User: How does this antibody Fv sit on its target, an HMA domain-containing protein from Candidatus Magasanikbacteria?

Target: MFTKQFRITNIECHSCVGLSTDVLKDLPGVTDVQIDQKTGAASLTSEHEIPWADIHKALEEVGKTSEEIANT

Starting design: VH: EVQLVESGGGLVQPGGSLRLSCAASGYTFGWYYIHWVRQAPGKGLEWVGYNEPRYDITNYNEKFKGRFTISSDKSKNTAYLQMNSLRAEDTAVYYCSRGYLSIGFFYWGQGTLVTVSS VL: DIQMTQSPSSLSASVGDRVTITCRASQAISDRLAWYQQKPGKAPKLLIYSASNLRTGVPSRFSGSGSGTDFTLTISSLQPEDFATYYCQEAYSLPFTFGQGTKVEIK

The two are predicted to dock like this:
Amino acid sequence: MFTKQFRITNIECHSCVGLSTDVLKDLPGVTDVQIDQKTGAASLTSEHEIPWADIHKALEEVGKTSEEIANT
Amino acid sequence: EVQLVESGGGLVQPGGSLRLSCAASGYTFGWYYIHWVRQAPGKGLEWVGYNEPRYDITNYNEKFKGRFTISSDKSKNTAYLQMNSLRAEDTAVYYCSRGYLSIGFFYWGQGTLVTVSS
Amino acid sequence: DIQMTQSPSSLSASVGDRVTITCRASQAISDRLAWYQQKPGKAPKLLIYSASNLRTGVPSRFSGSGSGTDFTLTISSLQPEDFATYYCQEAYSLPFTFGQGTKVEIK
Repeated sequence: MFTKQFRITNIECHSCVGLSTDVLKDLPGVTDVQIDQKTGAASLTSEHEIPWADIHKALEEVGKTSEEIANT
Repeated sequence: EVQLVESGGGLVQPGGSLRLSCAASGYTFGWYYIHWVRQAPGKGLEWVGYNEPRYDITNYNEKFKGRFTISSDKSKNTAYLQMNSLRAEDTAVYYCSRGYLSIGFFYWGQGTLVTVSS
Repeated sequence: DIQMTQSPSSLSASVGDRVTITCRASQAISDRLAWYQQKPGKAPKLLIYSASNLRTGVPSRFSGSGSGTDFTLTISSLQPEDFATYYCQEAYSLPFTFGQGTKVEIK
């Protein structure tokens, strides 16, 4: 299991969380998505490591901007 | 640029078989679902099924299960629709589409025509 | 299976008219509804996803609303390039189903 941490930078409403969750859960092999509405902090859990570029692009297709968070 | 190009359509006799191809480019093939959707001449749209190319997992509209097989080859960035035991009512334009399961179908190919006629 | 019923099946309108197309689902589908435009000989083109989200690059005269079972596509001021057939599609459960289509013609 792989976990990717990132931030969705234009989360402004309840429907933005739902839309972002839906698009990310539609990536093959994703098993969990968590998004904090207030901060945009997000995590994605998957069976294989999904490249950041593909996560970013999926969010972008539904009008969401995002930044990768490096693990410390 | 995301591109999908269907091929393999043509004229086939009832009871025949045909394999359609959907060549994909401009994105990472394994991270997105490929759907097949058909449209009989002058009619509406009908979902056939999808393939999840990373694991080659498929889901079918039950109407076609047993006669149609959806698959993919990641090494060729290509999805396939194998159609067997074809009938006149299978005459349609067949589209492949890159889309999601809960949102919509964002990219479509141009379609390939399958005609099933004696 | 979910049945999607569009209304009307066809309409005639003039450039500049406000056009409204409705789509009804046979069961509640939340906001999981997409709208497509299709011109003769062309593939469908996604206009609106998740009931009300306008796809990037689609003109702002298109809008969608609704949730549950009743959904509406509105074109606020019809343009010559908007004469086409429009389909709704539920993205809620397999098999995915489409409405029968609404043809918008020049009056």

Expert: Every structure and effect on binding here is a model's prediction, not a measurement. HC and LC mark the binder's heavy and light chains, each numbered sequentially.

CDR-H3 lies across two helical stretches of the target. HC Tyr100, Leu101, Ser102 and Ile103 cover target Asp22, Val23 and Asp26, while HC Arg98, Tyr100, Phe106 and Tyr107 surround target Glu61. CDR-H1 and CDR-H2 reach the target's loops around Pro28 and His48, and its helical Asp54. The light chain meets target Leu19, Asp22 and Val62. This design is the first incumbent, the best so far, on which a substitution is made and judged.

User: HC Phe106 in CDR-H3 rests against target Glu61. Should HC Phe106Arg be avoided?

Expert: Yes, predicted binding drops. The design has no reliable pose, so the arginine's contacts are unknown. A positive charge near a glutamate looks attractive, but HC Arg98 already pairs with it, and the ring may help support the loop.

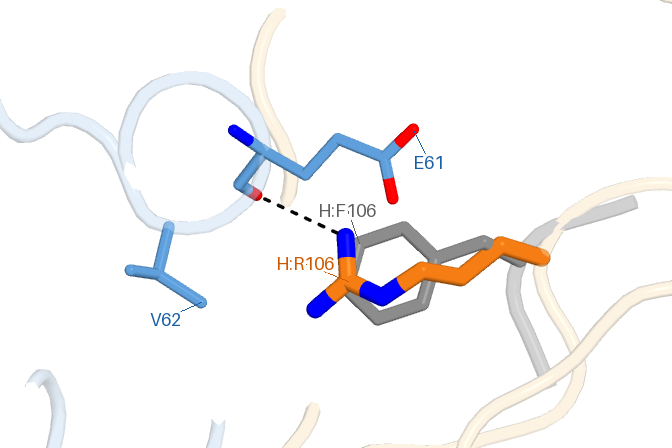
HC Phe106Arg near target Glu61 and Val62, with the old side chain gray, the new one orange and target residues blue. Each close-up shows one of several predicted models, with close polar atoms joined by dashes; only those that persist from model to model count as bonds in the text.

User: HC Tyr55 in CDR-H2 packs against target His48 and hydrogen-bonds to it. Does HC Tyr55Asn make a weaker binder?

Expert: No, predicted binding is about unchanged, and the incumbent stays. Asparagine only grazes target His48, which suggests the tyrosine's contacts add little in this setting.

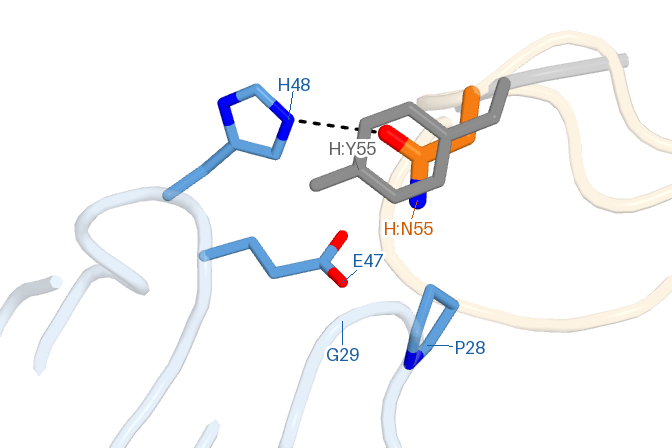
HC Tyr55Asn with target Pro28, Gly29, Glu47 and His48.

User: HC Ser102 in CDR-H3 hydrogen-bonds to target Asp26 through both backbone and side chain. Assume HC Ser102Asn is introduced. Is binding predicted to drop?

Expert: No, it is predicted to stay level, and serine is kept. Asparagine makes no lasting contact with the target. The contacts don't explain why losing those bonds costs so little.

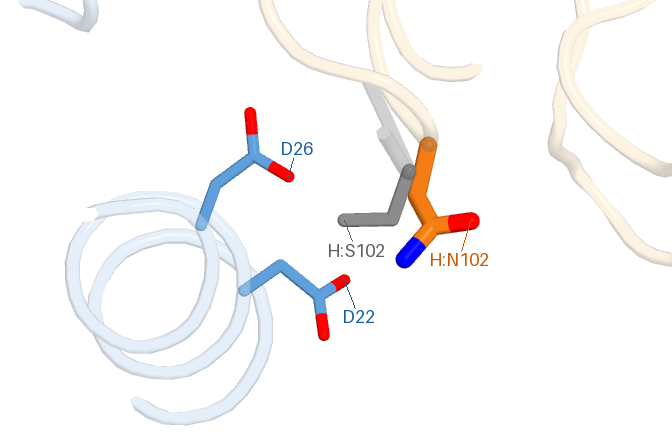
HC Ser102Asn with target Asp22 and Asp26.

User: Next door, HC Ile103 lies against target Asp22 and Val23. Should HC Ile103Phe be avoided?

Expert: Not necessarily; it is predicted to be neutral, so isoleucine stays. The ring keeps those contacts and also reaches target Leu19 and Val62, while HC Tyr32 gains packing against target Asp54. The cost of fitting a bulkier group may offset the wider contact.

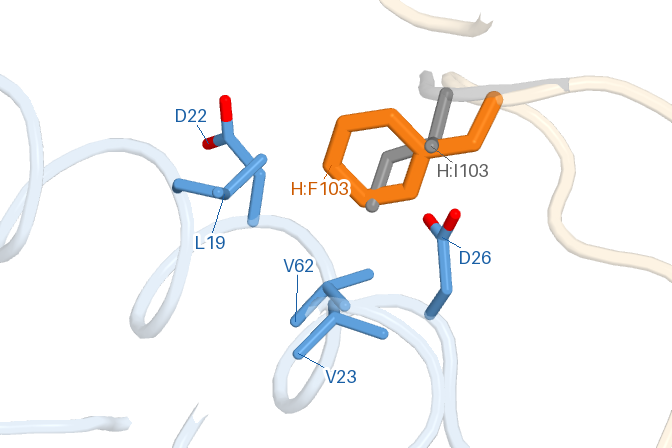
HC Ile103Phe with target Leu19, Asp22, Val23, Asp26 and Val62.

User: LC Ser50 in CDR-L2 just brushes target Leu19. Does LC Ser50Ile weaken the binder?

Expert: No, modelled binding is much the same, and the incumbent stands. Isoleucine only skims target Leu19 and Asp22, probably burying too little of its hydrophobic surface to matter.

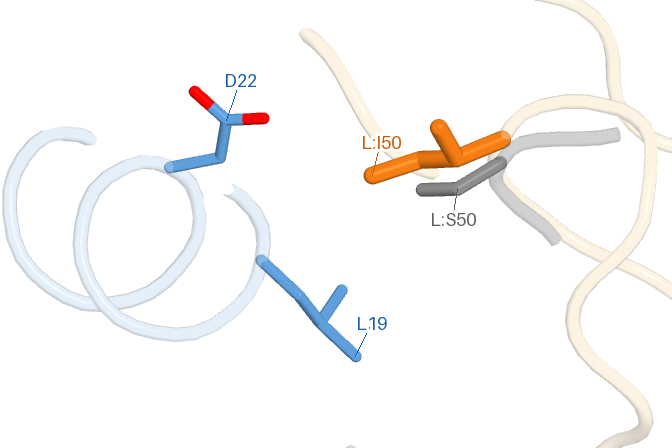
LC Ser50Ile with target Leu19 and Asp22.

User: LC Arg32 in CDR-L1 forms a salt bridge with target Asp22. With LC Arg32His, is binding predicted to fall?

Expert: No, it is predicted to hold steady, and arginine remains. Histidine hardly reaches target Asp22, while HC Trp31 picks up contact with target Pro28. The salt bridge may be worth little, as is common when water competes for the charges.

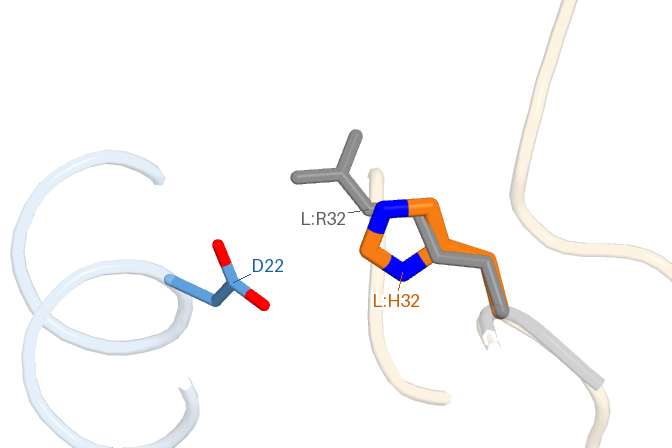
LC Arg32His with target Asp22.

User: HC Trp31 in CDR-H1 lies against target Glu49, Ile50, Pro51 and Asp54. Should HC Trp31Phe be avoided?

Expert: No, it boosts predicted binding, and this design becomes the incumbent. Phenylalanine sits against target His48, Ile50 and Pro51. HC Arg54 gains a hydrogen bond to target His48, while HC Tyr55 loses its bond and packing there. The smaller ring may fit this target loop more comfortably, though the neighbouring shifts could also contribute.

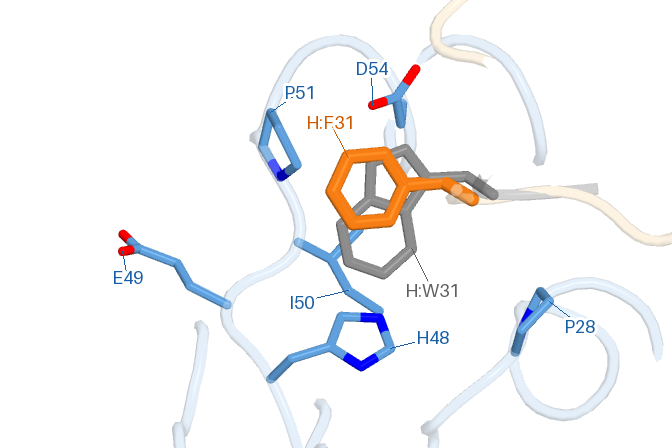
HC Trp31Phe with target Pro28, His48, Glu49, Ile50, Pro51 and Asp54.

User: HC Tyr100 in CDR-H3 rests on target Val23 and Asp26 and hydrogen-bonds to target Glu61. Does HC Tyr100Phe make a weaker binder?

Expert: Yes, one predicted to be far weaker, so tyrosine stays. The pose is too uncertain to assign contacts. Since only the hydroxyl is removed, its bond to target Glu61 probably anchors CDR-H3 between the helical stretches.

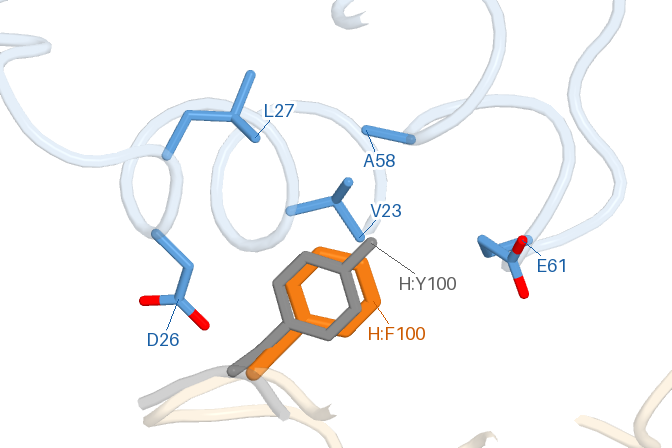
HC Tyr100Phe with target Val23, Asp26, Leu27, Ala58 and Glu61.

User: HC Leu101 in CDR-H3 hydrogen-bonds to target Asp26 through its backbone. Assume HC Leu101Gly is introduced. Is binding expected to drop?

Expert: Yes, it is predicted to drop, and leucine is kept. The backbone bond survives and HC Tyr100 gains contact with target Ala58, so the contacts don't account for the loss. Glycine may make the loop more flexible and costlier to order on binding.

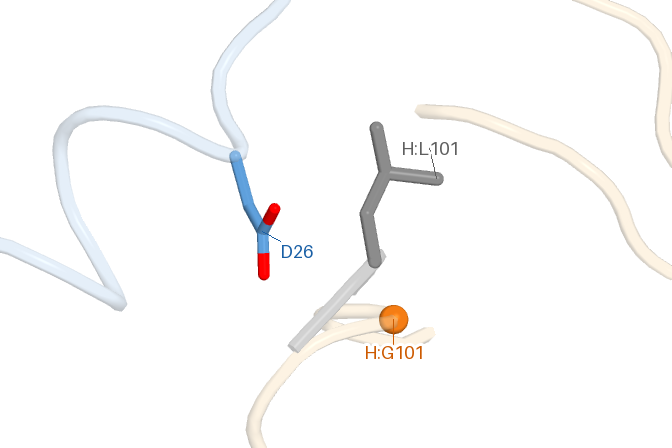
HC Leu101Gly with target Asp26.

User: HC Arg54 in CDR-H2 now hydrogen-bonds to target His48 and packs against it. Should HC Arg54Tyr be avoided?

Expert: No, predicted binding rises greatly, and it joins HC Trp31Phe in the incumbent. Tyrosine lies against target His48, and HC Tyr55 regains its hydrogen bond and packing there. An aromatic ring probably gives the histidine a broader, more rigid partner than arginine does. The gain comes despite LC Asp31 now sitting near the like charge of target Asp22.

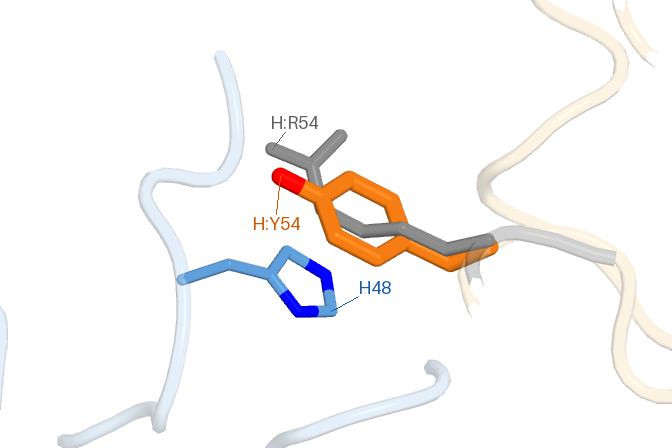
HC Arg54Tyr with target His48.

User: With HC Tyr54 lying against target His48, does HC Tyr54Asn weaken the binder?

Expert: Yes, computed binding is far weaker, so the incumbent holds. Asparagine has no stable target contact. HC Leu101 also loses packing against target Asp26, although HC Tyr55 reaches target Gly29 and LC Asp31 is no longer close to target Asp22. Tyrosine's advantage over both long, flexible arginine and short asparagine suggests that ring packing matters here.

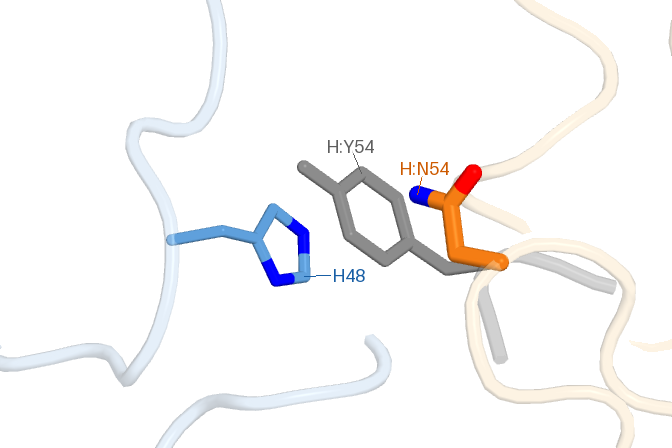
HC Tyr54Asn with target His48.

User: In the incumbent, HC Phe31 of CDR-H1 touches target Pro51 and Asp54. Suppose HC Phe31Leu is introduced. Is binding predicted to drop?

Expert: No, it is predicted to rise, making this the new incumbent. Leucine nestles against target Ile50 and Asp54. HC Tyr55 loses its hydrogen bond to target His48, and the close approach of LC Asp31 to target Asp22 disappears. The trend from tryptophan through phenylalanine to leucine suggests that a more compact hydrophobic side chain fits better.

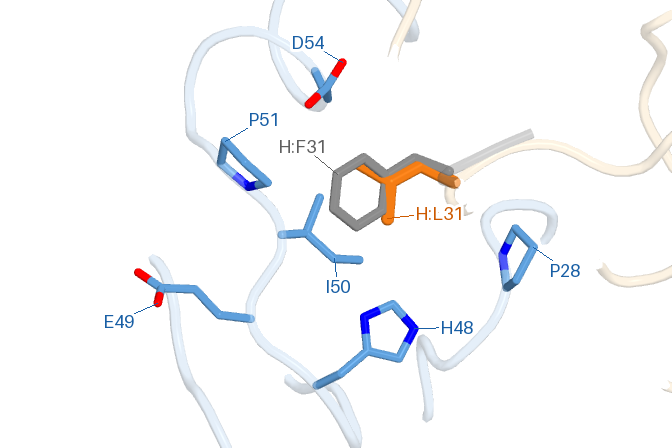
HC Phe31Leu with target Pro28, His48, Glu49, Ile50, Pro51 and Asp54.

User: LC Asp31 in CDR-L1 now has no consistent contact with the target. Should LC Asp31Asn be avoided?

Expert: Not necessarily; the prediction is neutral, and aspartate stays. Asparagine makes no lasting contact either. There is presumably little repulsion from target Asp22 left to relieve.

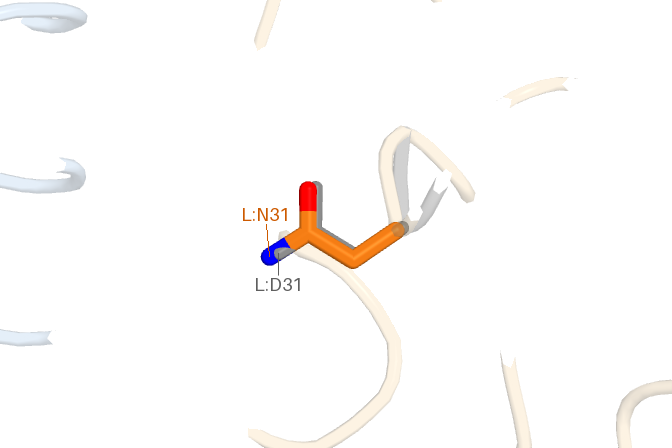
LC Asp31Asn, with no target residue near enough to be drawn.

User: HC Tyr107 in CDR-H3 leans on target Glu61 and hydrogen-bonds to it. Does HC Tyr107Arg make a weaker binder?

Expert: No, predicted binding is about the same, so tyrosine remains. Arginine forms a salt bridge with target Glu61, while HC Ile103 loses its packing against target Asp22. The new charge pair seems only to make up for what is given up.

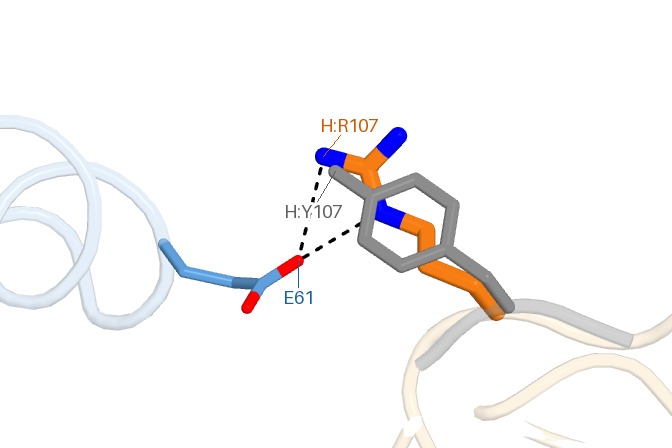
HC Tyr107Arg with target Glu61.

User: LC Tyr49, a framework residue, packs against target Leu19 and Val62 and hydrogen-bonds to that valine's backbone. Assume LC Tyr49Gln is introduced. Is binding predicted to fall?

Expert: Yes, it is predicted to fall, and the incumbent stays. Glutamine still touches target Leu19 but loses target Val62. Packing of HC Tyr100 against target Glu61 and HC Ile103 against target Asp22 also goes. New contacts from HC Tyr55 to target Gly29 and His48, and from LC Asn53 to target Leu19, don't compensate. The tyrosine probably bridges the hydrophobic side chains and helps seat CDR-H3.

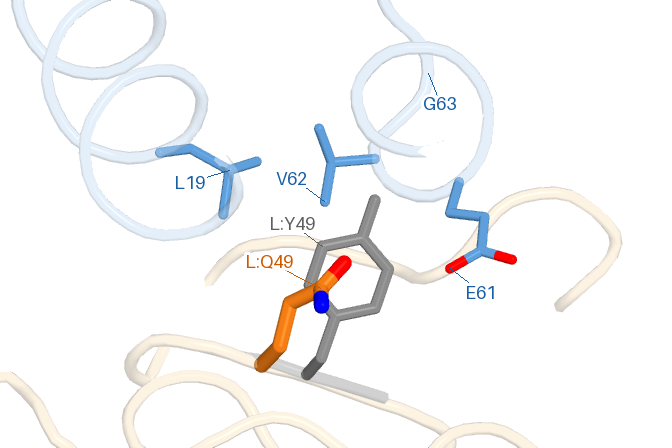
LC Tyr49Gln with target Leu19, Glu61, Val62 and Gly63.

User: Which design is best overall?

Expert: The one carrying HC Trp31Leu + HC Arg54Tyr. It is predicted to bind far better than the starting design, and its interface is modelled with confidence.

Final design: VH: EVQLVESGGGLVQPGGSLRLSCAASGYTFGLYYIHWVRQAPGKGLEWVGYNEPYYDITNYNEKFKGRFTISSDKSKNTAYLQMNSLRAEDTAVYYCSRGYLSIGFFYWGQGTLVTVSS VL: DIQMTQSPSSLSASVGDRVTITCRASQAISDRLAWYQQKPGKAPKLLIYSASNLRTGVPSRFSGSGSGTDFTLTISSLQPEDFATYYCQEAYSLPFTFGQGTKVEIK

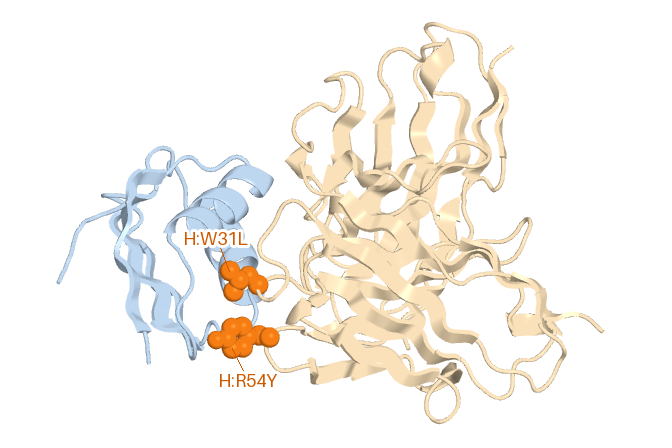
The whole final complex, with the target pale blue, the binder pale orange and the changed side chains, HC Leu31 and HC Tyr54, as orange spheres.

User: What does this target want from a binder?

Expert: At the helices, the predictions favor tyrosines that combine packing with a hydrogen bond: HC Tyr100 linking target Val23 and Asp26 to Glu61, and LC Tyr49 spanning target Leu19 and Val62. They also favor keeping hydrophobic HC Leu101 and Phe106. At the target's loops, they favor an aromatic ring at HC 54 against target His48, and a compact hydrophobic residue such as leucine at HC 31 against target Ile50 and nearby Asp54.

HC Arg98 pairs with target Glu61, HC Thr28 bonds to target Asp54, HC Tyr32 meets target Leu27, and HC Tyr33 and Glu52 cover target Pro28, but their importance is untested. HC 55, 102, 103 and 107 and LC 31, 32 and 50 each tolerate the one substitution tried, with no predicted gain.

The predictions argue against removing the hydroxyl at HC 100, and against glycine at HC 101, arginine at HC 106, glutamine at LC 49, arginine or asparagine at HC 54, and a bulky ring at HC 31. Although this face of the target is acidic, the predicted gains appear to come from better fit rather than added positive charge.